Designing a minibinder for a DUF2249 protein

The target is a DUF2249 domain-containing protein from Betaproteobacteria.

Target sequence: MTTATIDITVDVRTIAPRDRHPLIFGTFSGLAQDEALLLVNDHDPKPLYYQFQAEHGGKFSWDYLEEGPDVWRVRIGQVTGCCSVCHP

Starting binder: MKKVKRKINLDSKDWEKEIEELREYVKKNPDDFVEVIFMKKGSGYFMLRMRALSKGRKERILKNNLKIFKLLLKR

Predicted starting complex, target first:
């Protein structure tokens, strides 16, 4: 069971690639804890995944819901409670 | 519960006002399904679909979109 509920779907299939990153990250930053967005894309958004790791590592979830070939759907969520306090 | 569809042209001088009006609408109608298509010259269309699972979420999302679009248009 996921801890995040999808309230918003962001479909970027028809917009210019240079606008996709600000839209997706801006939408993610506006999510509350335990909220998620559904990204709909026309190809594997793997490069975006690496950008999320660089900017929000440990603070986001990434779940492929559909893996193409024509439509890719990924749930991207805010993650609560992961504080990595294994060391003081 | 109603389905609300809006089309907002980000190249129009009224785009900010249209989003503010939609924010007021969702405050008064928290259970409505909202679908907004945004258009921007040089970029095409993208769709934002919002479902009313909790009060105030749609308004918060639209407020955040104002910030995003101001940044996009400055580029």
């Amino acid at each position: 069971m996921t801890t995040a509920t999808i309230d918003i779907t962001v479909d970027v299939r028809t917009i210019a690639p240079r606008d996709r990153h600000p839209l997706i990250f801006g939408t993610f930053s506006g999510l509350a804890q335990d909220e998620a967005l559904l990204l709909v894309n026309d190809h594997d958004p793997k490069p975006l995944y690496y950008q999320f790791q660089a900017e929000h590592g440990g603070k986001f979830s990434w779940d492929y819901l559909e893996e193409g070939p024509d439509v890719w759907r990924v749930r991207i969520g805010q993650v609560t409670g992961c504080c990595s306090v294994c060391h003081p | 519960m109603k389905k609300v569809k809006r089309k907002i042209n980000l190249d129009s001088k009224d785009w900010e006002k249209e989003i503010e009006e939609l924010r007021e609408y969702v405050k008064k109608n928290p259970d409505d399904f909202v679908e907004v298509i945004f258009m921007k010259k040089g970029s095409g269309y993208f769709m934002l679909r919002m479902r009313a699972l909790s009060k105030g979420r749609k308004e918060r999302i639209l407020k955040n979109n104002l910030k995003i679009f101001k940044l996009l248009l400055k580029r």

All structures and outcomes described here are computational predictions, plausible but not measured in any experiment.

What does p.Phe46Tyr + p.Met47Ile do in the binder's third strand, where Phe46 rests against target Ile15 and Leu23, and Met47 pairs backbones with target Asp11? The modelled interface improves, and this variant becomes the parent for further swaps. Tyr46 contacts target Val10, Val12 and Leu23, while Ile47 keeps the pairing. The ring may fit this hydrophobic patch better, and isoleucine suits strands, so either swap could be responsible.

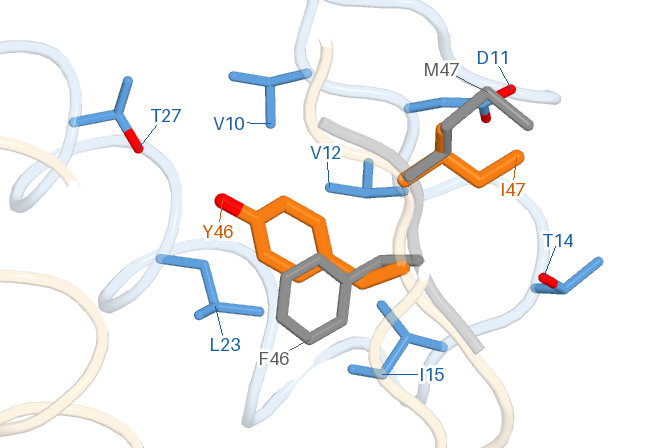
Swaps p.Phe46Tyr + p.Met47Ile, with old side chains gray, new ones orange, and target residues, including Val10, Val12 and Leu23, blue. Dashes in these pictures mark polar contacts in a single prediction; a bond that most other predictions lack is treated as absent in the text.

How does p.Arg51Ile + p.Arg57Glu + p.Asn64Arg + p.Leu72Met fare? In the parent, loop residue Arg51 pairs with target Asp7. Along the binder's second helix, Arg57 forms a salt bridge with target Glu35, Asn64 bonds to target Gly26's backbone, and Leu72 touches target Asp19. The variant is a far poorer predicted binder, with no reliable placement. Repulsion between binder Glu57 and target Glu35 is one possible cause.

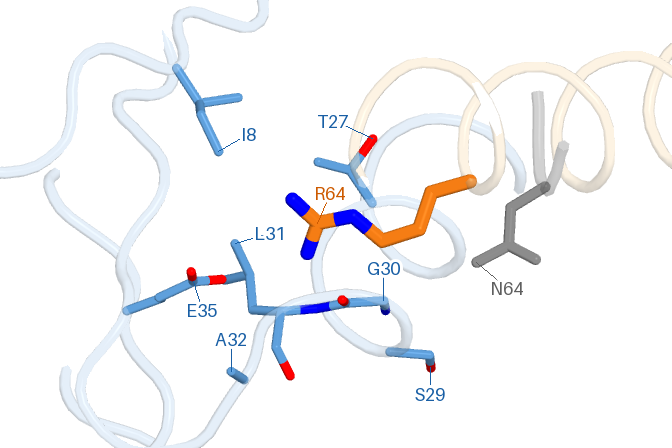
Swap p.Asn64Arg near target Thr27, Gly30 and Leu31.

Does p.Lys63Arg matter, at a binder helix position without lasting target contact? Predicted binding is essentially unchanged, and the parent stays. Arginine keeps the charge and likewise finds no stable partner, which probably explains the tie.

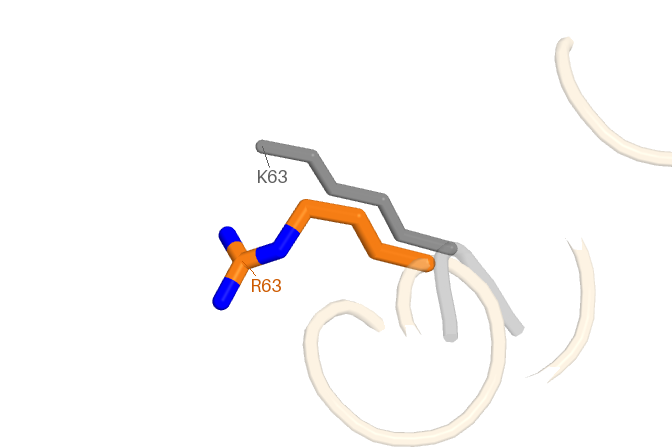
Swap p.Lys63Arg, with no target residue near enough to draw.

What follows from p.Arg49Tyr + p.Met50Glu + p.Leu53Phe + p.Ile61Val? Binder Arg49 pairs backbones with target Thr9, and the other three all touch target Ile8. The modelled interface deteriorates sharply. The new residues graze the target at most, and binder Lys40 and Ser43 release target Asp19. Disturbing the hydrophobic cover of target Ile8, especially with a charge, may be to blame.

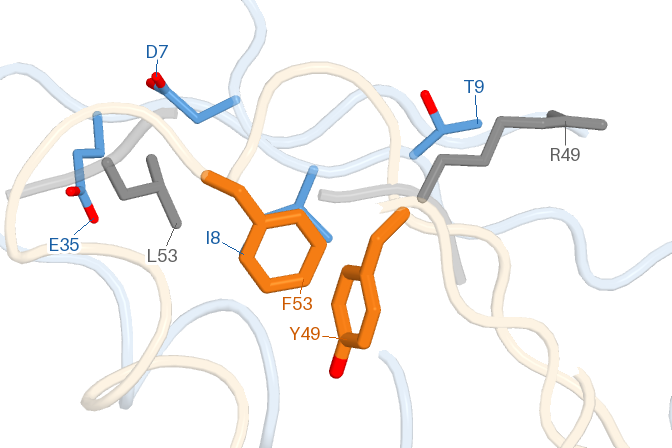
Swaps p.Arg49Tyr + p.Leu53Phe beside target Asp7, Ile8 and Thr9.

And p.Tyr45Thr + p.Ala52Pro + p.Ser54Lys + p.Leu66Lys? Binder Tyr45 lies against target Thr14 and bonds to it through the backbone, Ala52 brushes target Asp7, and the others lack stable contacts. This is a better predicted binder, and all four swaps carry forward. Thr45 adds a side-chain hydrogen bond to target Thr14 and backbone pairing with target Ile15. A small, strand-favoring residue with a hydroxyl plausibly suits this edge, though its contribution is not isolated.

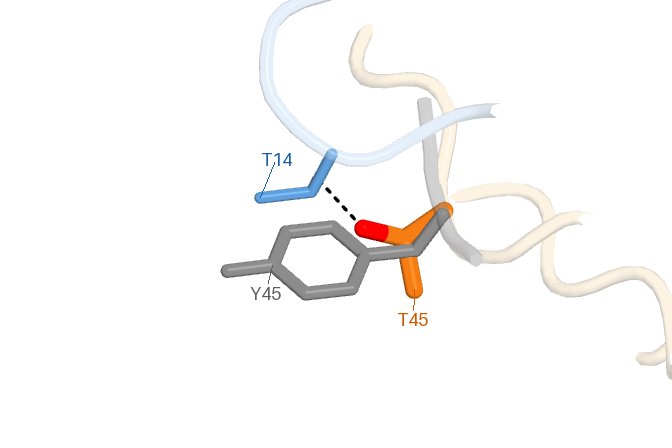
Swap p.Tyr45Thr beside target Thr14.

What happens when p.Ile68Val shortens a binder helix residue lying against target Leu23 and Gly26? The swap is predicted to destabilize the complex. Val68 touches target Pro22 and Leu23 but loses Gly26. Although contacts appear elsewhere, isoleucine probably better fills the space over that glycine in the target's helix.

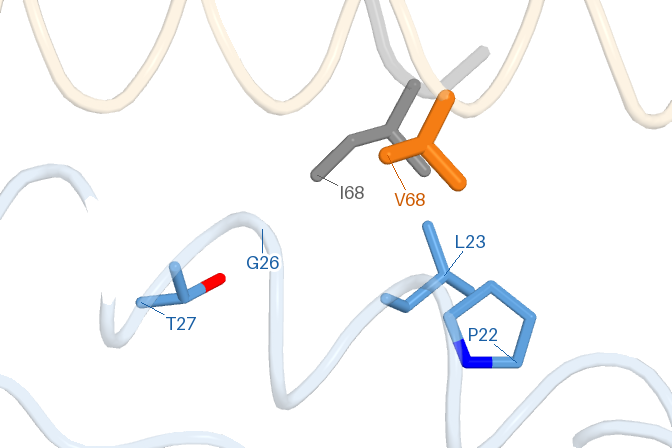
Swap p.Ile68Val facing target Pro22, Leu23 and Gly26.

How about p.Leu48Glu + p.Met50Gln, replacing two binder strand residues that cover target Ile8? The result is a much poorer predicted binder. Glu48 only skims target Asp7 and Ile8, Gln50 holds nothing, and the binder shifts so that its strand pairs with different partners. Polar side chains seem ill suited to covering an isoleucine.

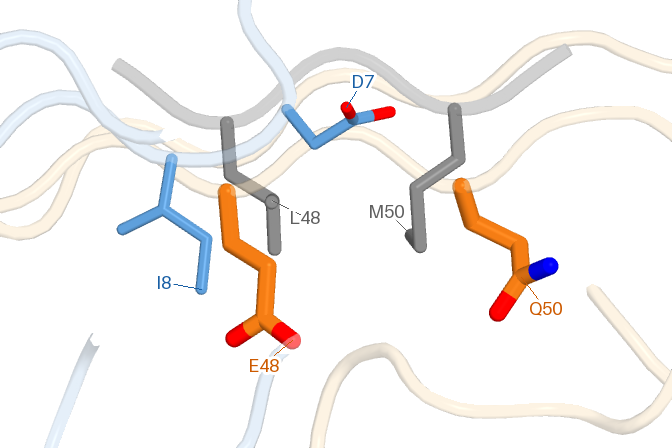
Swaps p.Leu48Glu + p.Met50Gln near target Asp7 and Ile8, with the parent overlaid on the variant.

What does p.Ile61Thr do, where the binder's helix meets target Ile8? The modelled interface deteriorates severely, leaving no dependable binding position. Threonine is smaller and more polar, so this lone swap suggests that hydrophobic bulk is needed here.

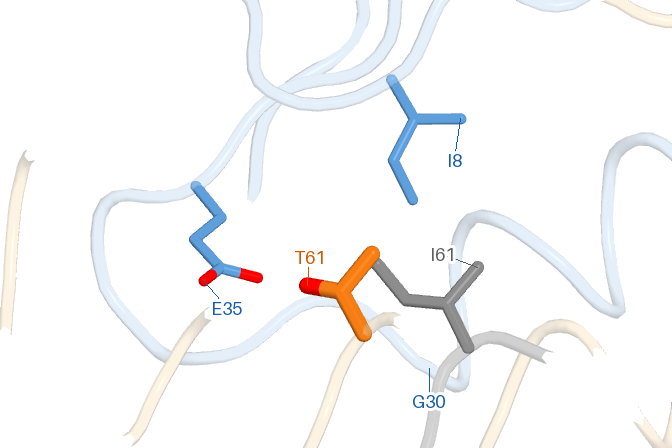
Swap p.Ile61Thr near target Ile8, Gly30 and Glu35.

Binder Lys40, on the second strand, makes a salt bridge with target Asp19 but sits near the like charge of target Arg18, so how does p.Lys40Asn fare? It gives a poorer predicted binder. Asn40 has no lasting contact, and binder Ser43 and Thr45 lose some hydrogen bonds. The lysine's attraction apparently outweighs its repulsion.

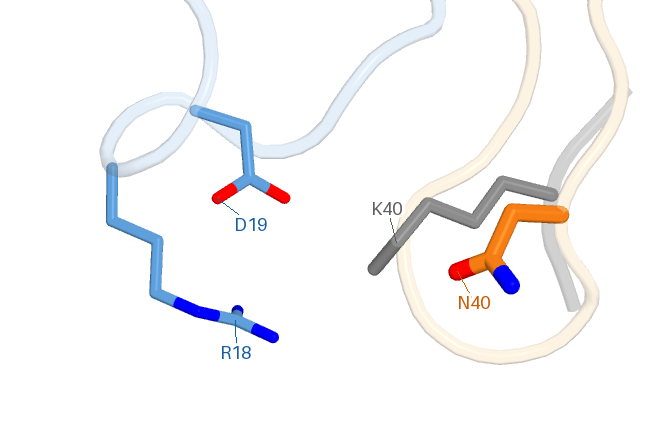
Swap p.Lys40Asn near target Arg18 and Asp19.

What if p.Lys40Tyr puts a ring beside those same target charges? This is predicted to destabilize the complex. Tyr40 touches target Ile15 and hydrogen-bonds to target Asp19, but binder Ser43 and Thr45 lose their backbone pairing. Both replacements suggest that the salt bridge steadies this end of the interface.

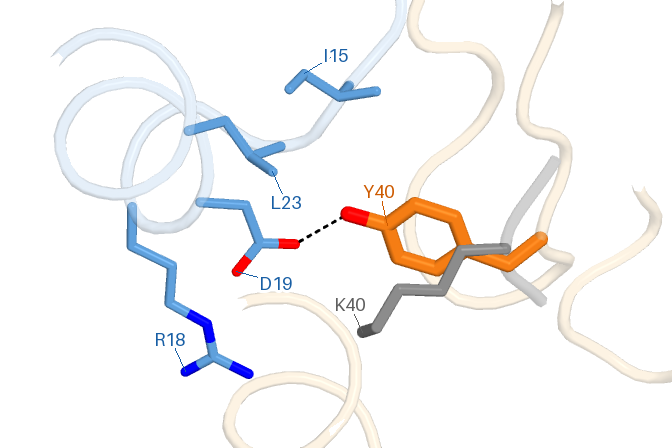
Swap p.Lys40Tyr near target Ile15, Arg18 and Asp19.

Where does p.Ser43Gly + p.Tyr46Gln + p.Leu48Gly + p.Phe69Ile lead? In the parent, Ser43 bonds to target Ala16 and Asp19, Tyr46 and Phe69 share target Leu23, and Leu48 covers target Ile8. The variant is a far poorer predicted binder and cannot be placed with confidence. Lost hydrophobic surface and a strand loosened by glycines could both contribute.

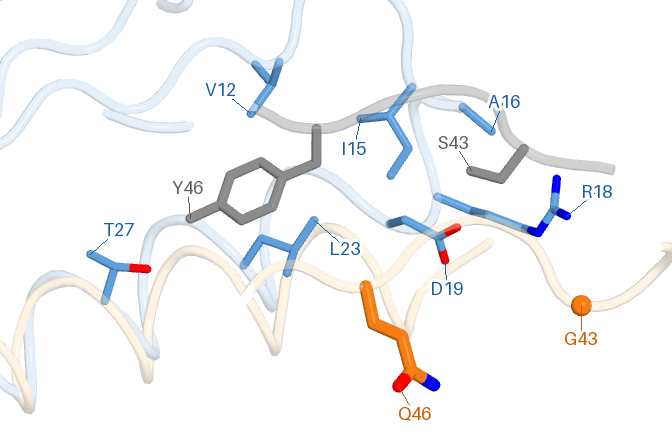
Swaps p.Tyr46Gln + p.Ser43Gly overlaid on the parent's pose, near target Val12, Ala16, Asp19 and Leu23.

What comes of p.Ile47Ala + p.Arg51Met + p.Arg57Glu + p.Arg75Gln? Binder Ile47 pairs with target Asp11, binder Arg51 and Arg57 form salt bridges with target Asp7 and Glu35 respectively, and binder Arg75 lies near target Arg18. The modelled interface deteriorates greatly, and no trustworthy arrangement emerges. Again p.Arg57Glu may set acid against acid, but it is never tested alone.

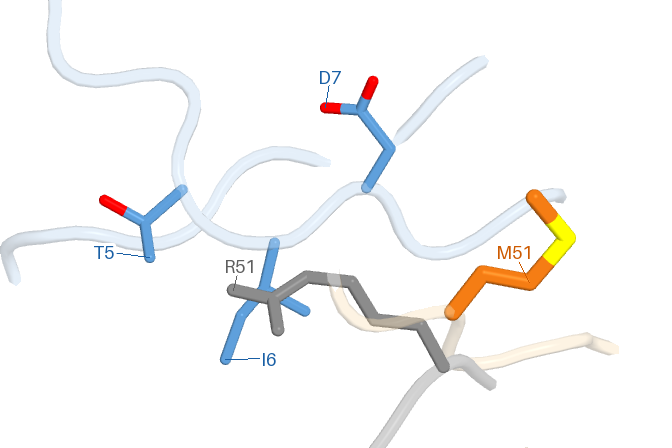
Swap p.Arg51Met beside target Thr5, Ile6 and Asp7.

How does the complex respond to p.Arg49Tyr + p.Ile68Met, given that binder Arg49 pairs with target Thr9 and binder Ile68 meets target Leu23 and Gly26? The swaps are predicted to destabilize it strongly. The binder's position becomes uncertain, so contacts cannot show which swap is responsible.

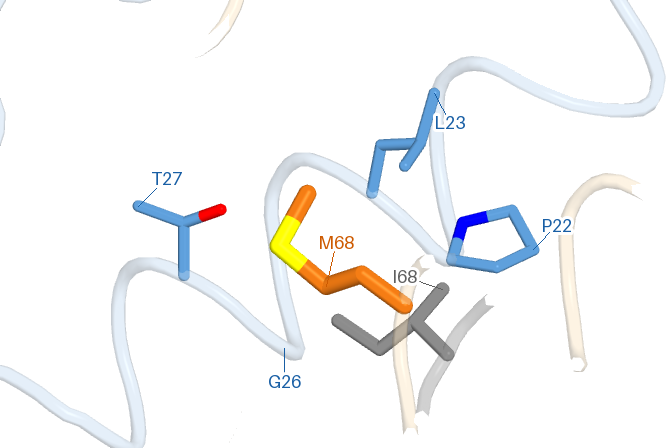
Swap p.Ile68Met overlaid on the parent's pose, facing target Leu23 and Gly26.

What about p.Leu48Glu + p.Leu53Phe, changing binder leucines that touch target Ile8 and Asp7 respectively? This is a much poorer predicted binder, with no settled placement. Both variants carrying Glu48 fare badly, consistent with a cost for charge beside target Ile8, though the bulkier binder Phe53 may also interfere.

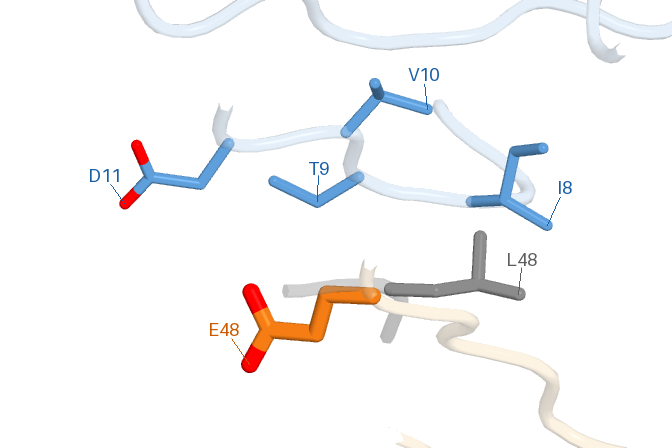
Swap p.Leu48Glu overlaid on the parent's pose, near target Ile8 and Val10.

What does p.Arg51Gln change, where the binder's loop holds target Asp7 by backbone pairing and a salt bridge? The modelled interface is about as good as before, and the parent is retained. Gln51 keeps the pairing and bonds to the backbone of target Ile6, so this salt bridge appears replaceable.

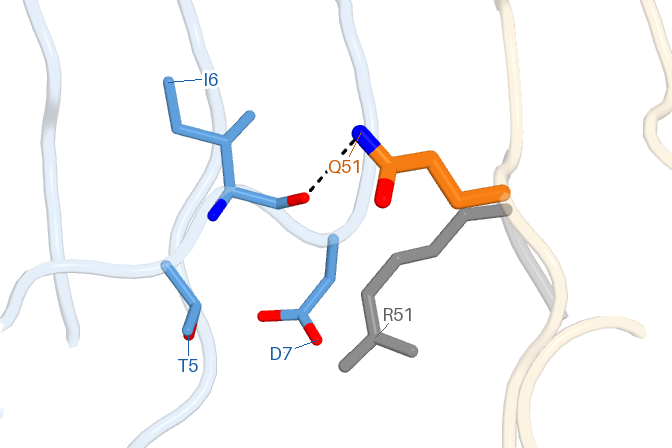
Swap p.Arg51Gln beside target Ile6 and Asp7.

Binder Asn65, in the second helix, only brushes target Thr27, so what does p.Asn65Gln bring? It is predicted to stabilize the complex and joins the parent. Gln65 hydrogen-bonds to target Thr27 in place of binder Tyr46, and binder Arg57 gains a salt bridge with target Asp34. The extra methylene probably brings the amide within comfortable reach.

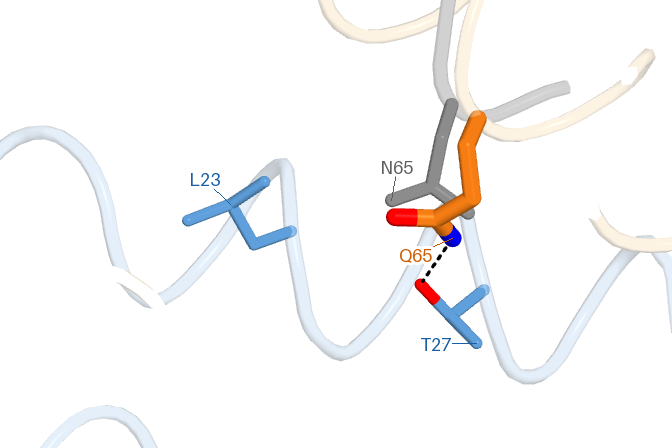
Swap p.Asn65Gln near target Leu23 and Thr27.

How does p.Arg60Leu fare, when this binder helix arginine bonds to target Gly30's backbone and forms a salt bridge with target Glu35? The modelled interface deteriorates. Leu60 finds no steady partner, and binder Arg57 loses its bridge to target Asp34. Leucine probably cannot sustain this polar network, although the first variant improves despite losing Arg60's salt bridge.

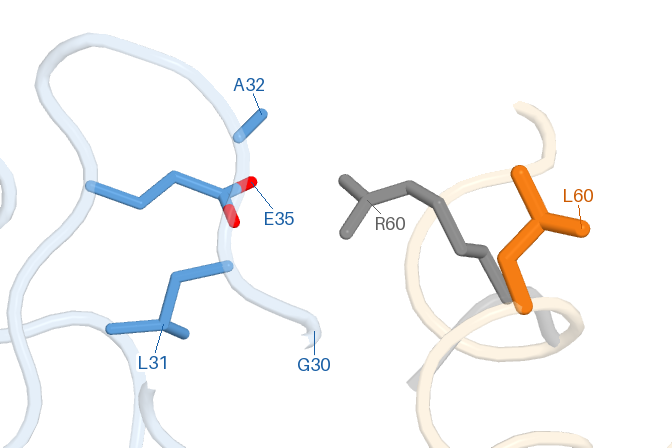
Swap p.Arg60Leu near target Gly30 and Glu35.

What results from p.Ser43Tyr + p.Ile47Thr + p.Arg60Met + p.Ile61Val? In the parent, Ser43 bonds to target Ala16 and Asp19, Ile47 to target Asp11, and Arg60 to target Gly30 and Glu35, while Ile61 touches target Ile8. The variant is a far poorer predicted binder. Thr47 and Val61 keep their partners, but Tyr43 trades hydrogen bonds for packing against target Ile15 and Asp19, Met60 scarcely reaches the target, and binder Lys40 loses its salt bridge. Polar losses at both ends of the interface may explain the result.

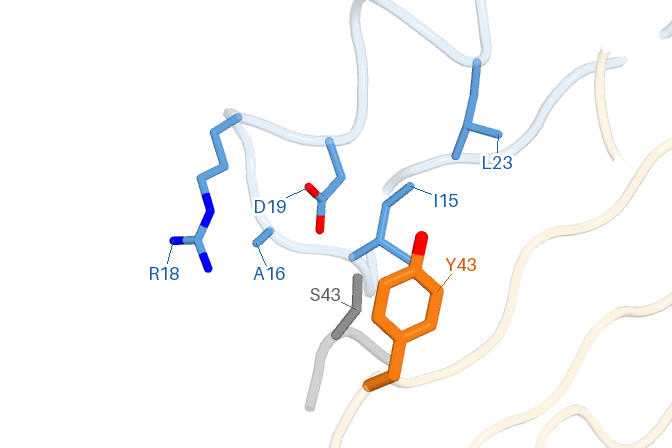
Swap p.Ser43Tyr near target Ile15, Ala16 and Asp19.

The best design, a far better predicted binder than the start, carries p.Tyr45Thr + p.Phe46Tyr + p.Met47Ile + p.Ala52Pro + p.Ser54Lys + p.Asn65Gln + p.Leu66Lys.

Its sequence: MKKVKRKINLDSKDWEKEIEELREYVKKNPDDFVEVIFMKKGSGTYILRMRPLKKGRKERILKNQKKIFKLLLKR

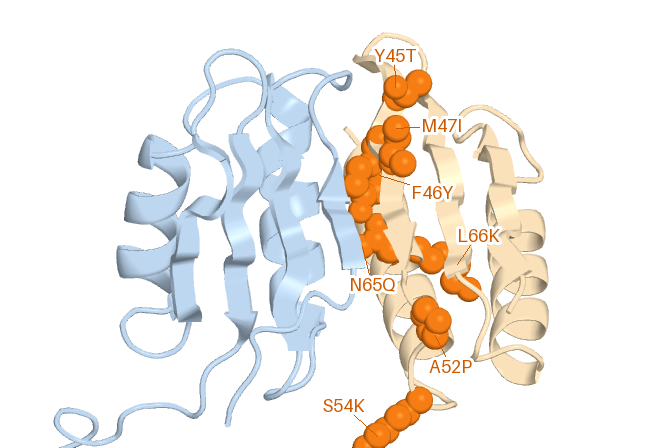
The whole final complex, with the target pale blue, the binder pale orange and side chains that differ from the start as orange spheres.

The predictions favor a binder whose backbone, at positions 43, 45, 47, 49 and 51, pairs along the target from Ala16 to Asp7. The best design has small hydroxyl side chains at 43 and 45, and Tyr46 over target Val10, Val12 and Leu23, though none is tested alone. Hydrophobic binder residues Leu48, Met50 and Ile61 surround target Ile8, while binder Ile68, Phe69 and Leu72 cover target Leu23. Single swaps support isoleucine at both 61 and 68.

Around this core, the predictions favor binder Lys40 opposite target Asp19, arginines at 57 and 60 near target Asp34 and Glu35, and a glutamine at 65 long enough to reach target Thr27. Binder position 51 tolerates glutamine, and 63 tolerates arginine. The predictions disfavor polar or charged side chains around target Ile8, a shorter side chain at binder position 68, and loss of the positive charges facing target Asp19 and Glu35.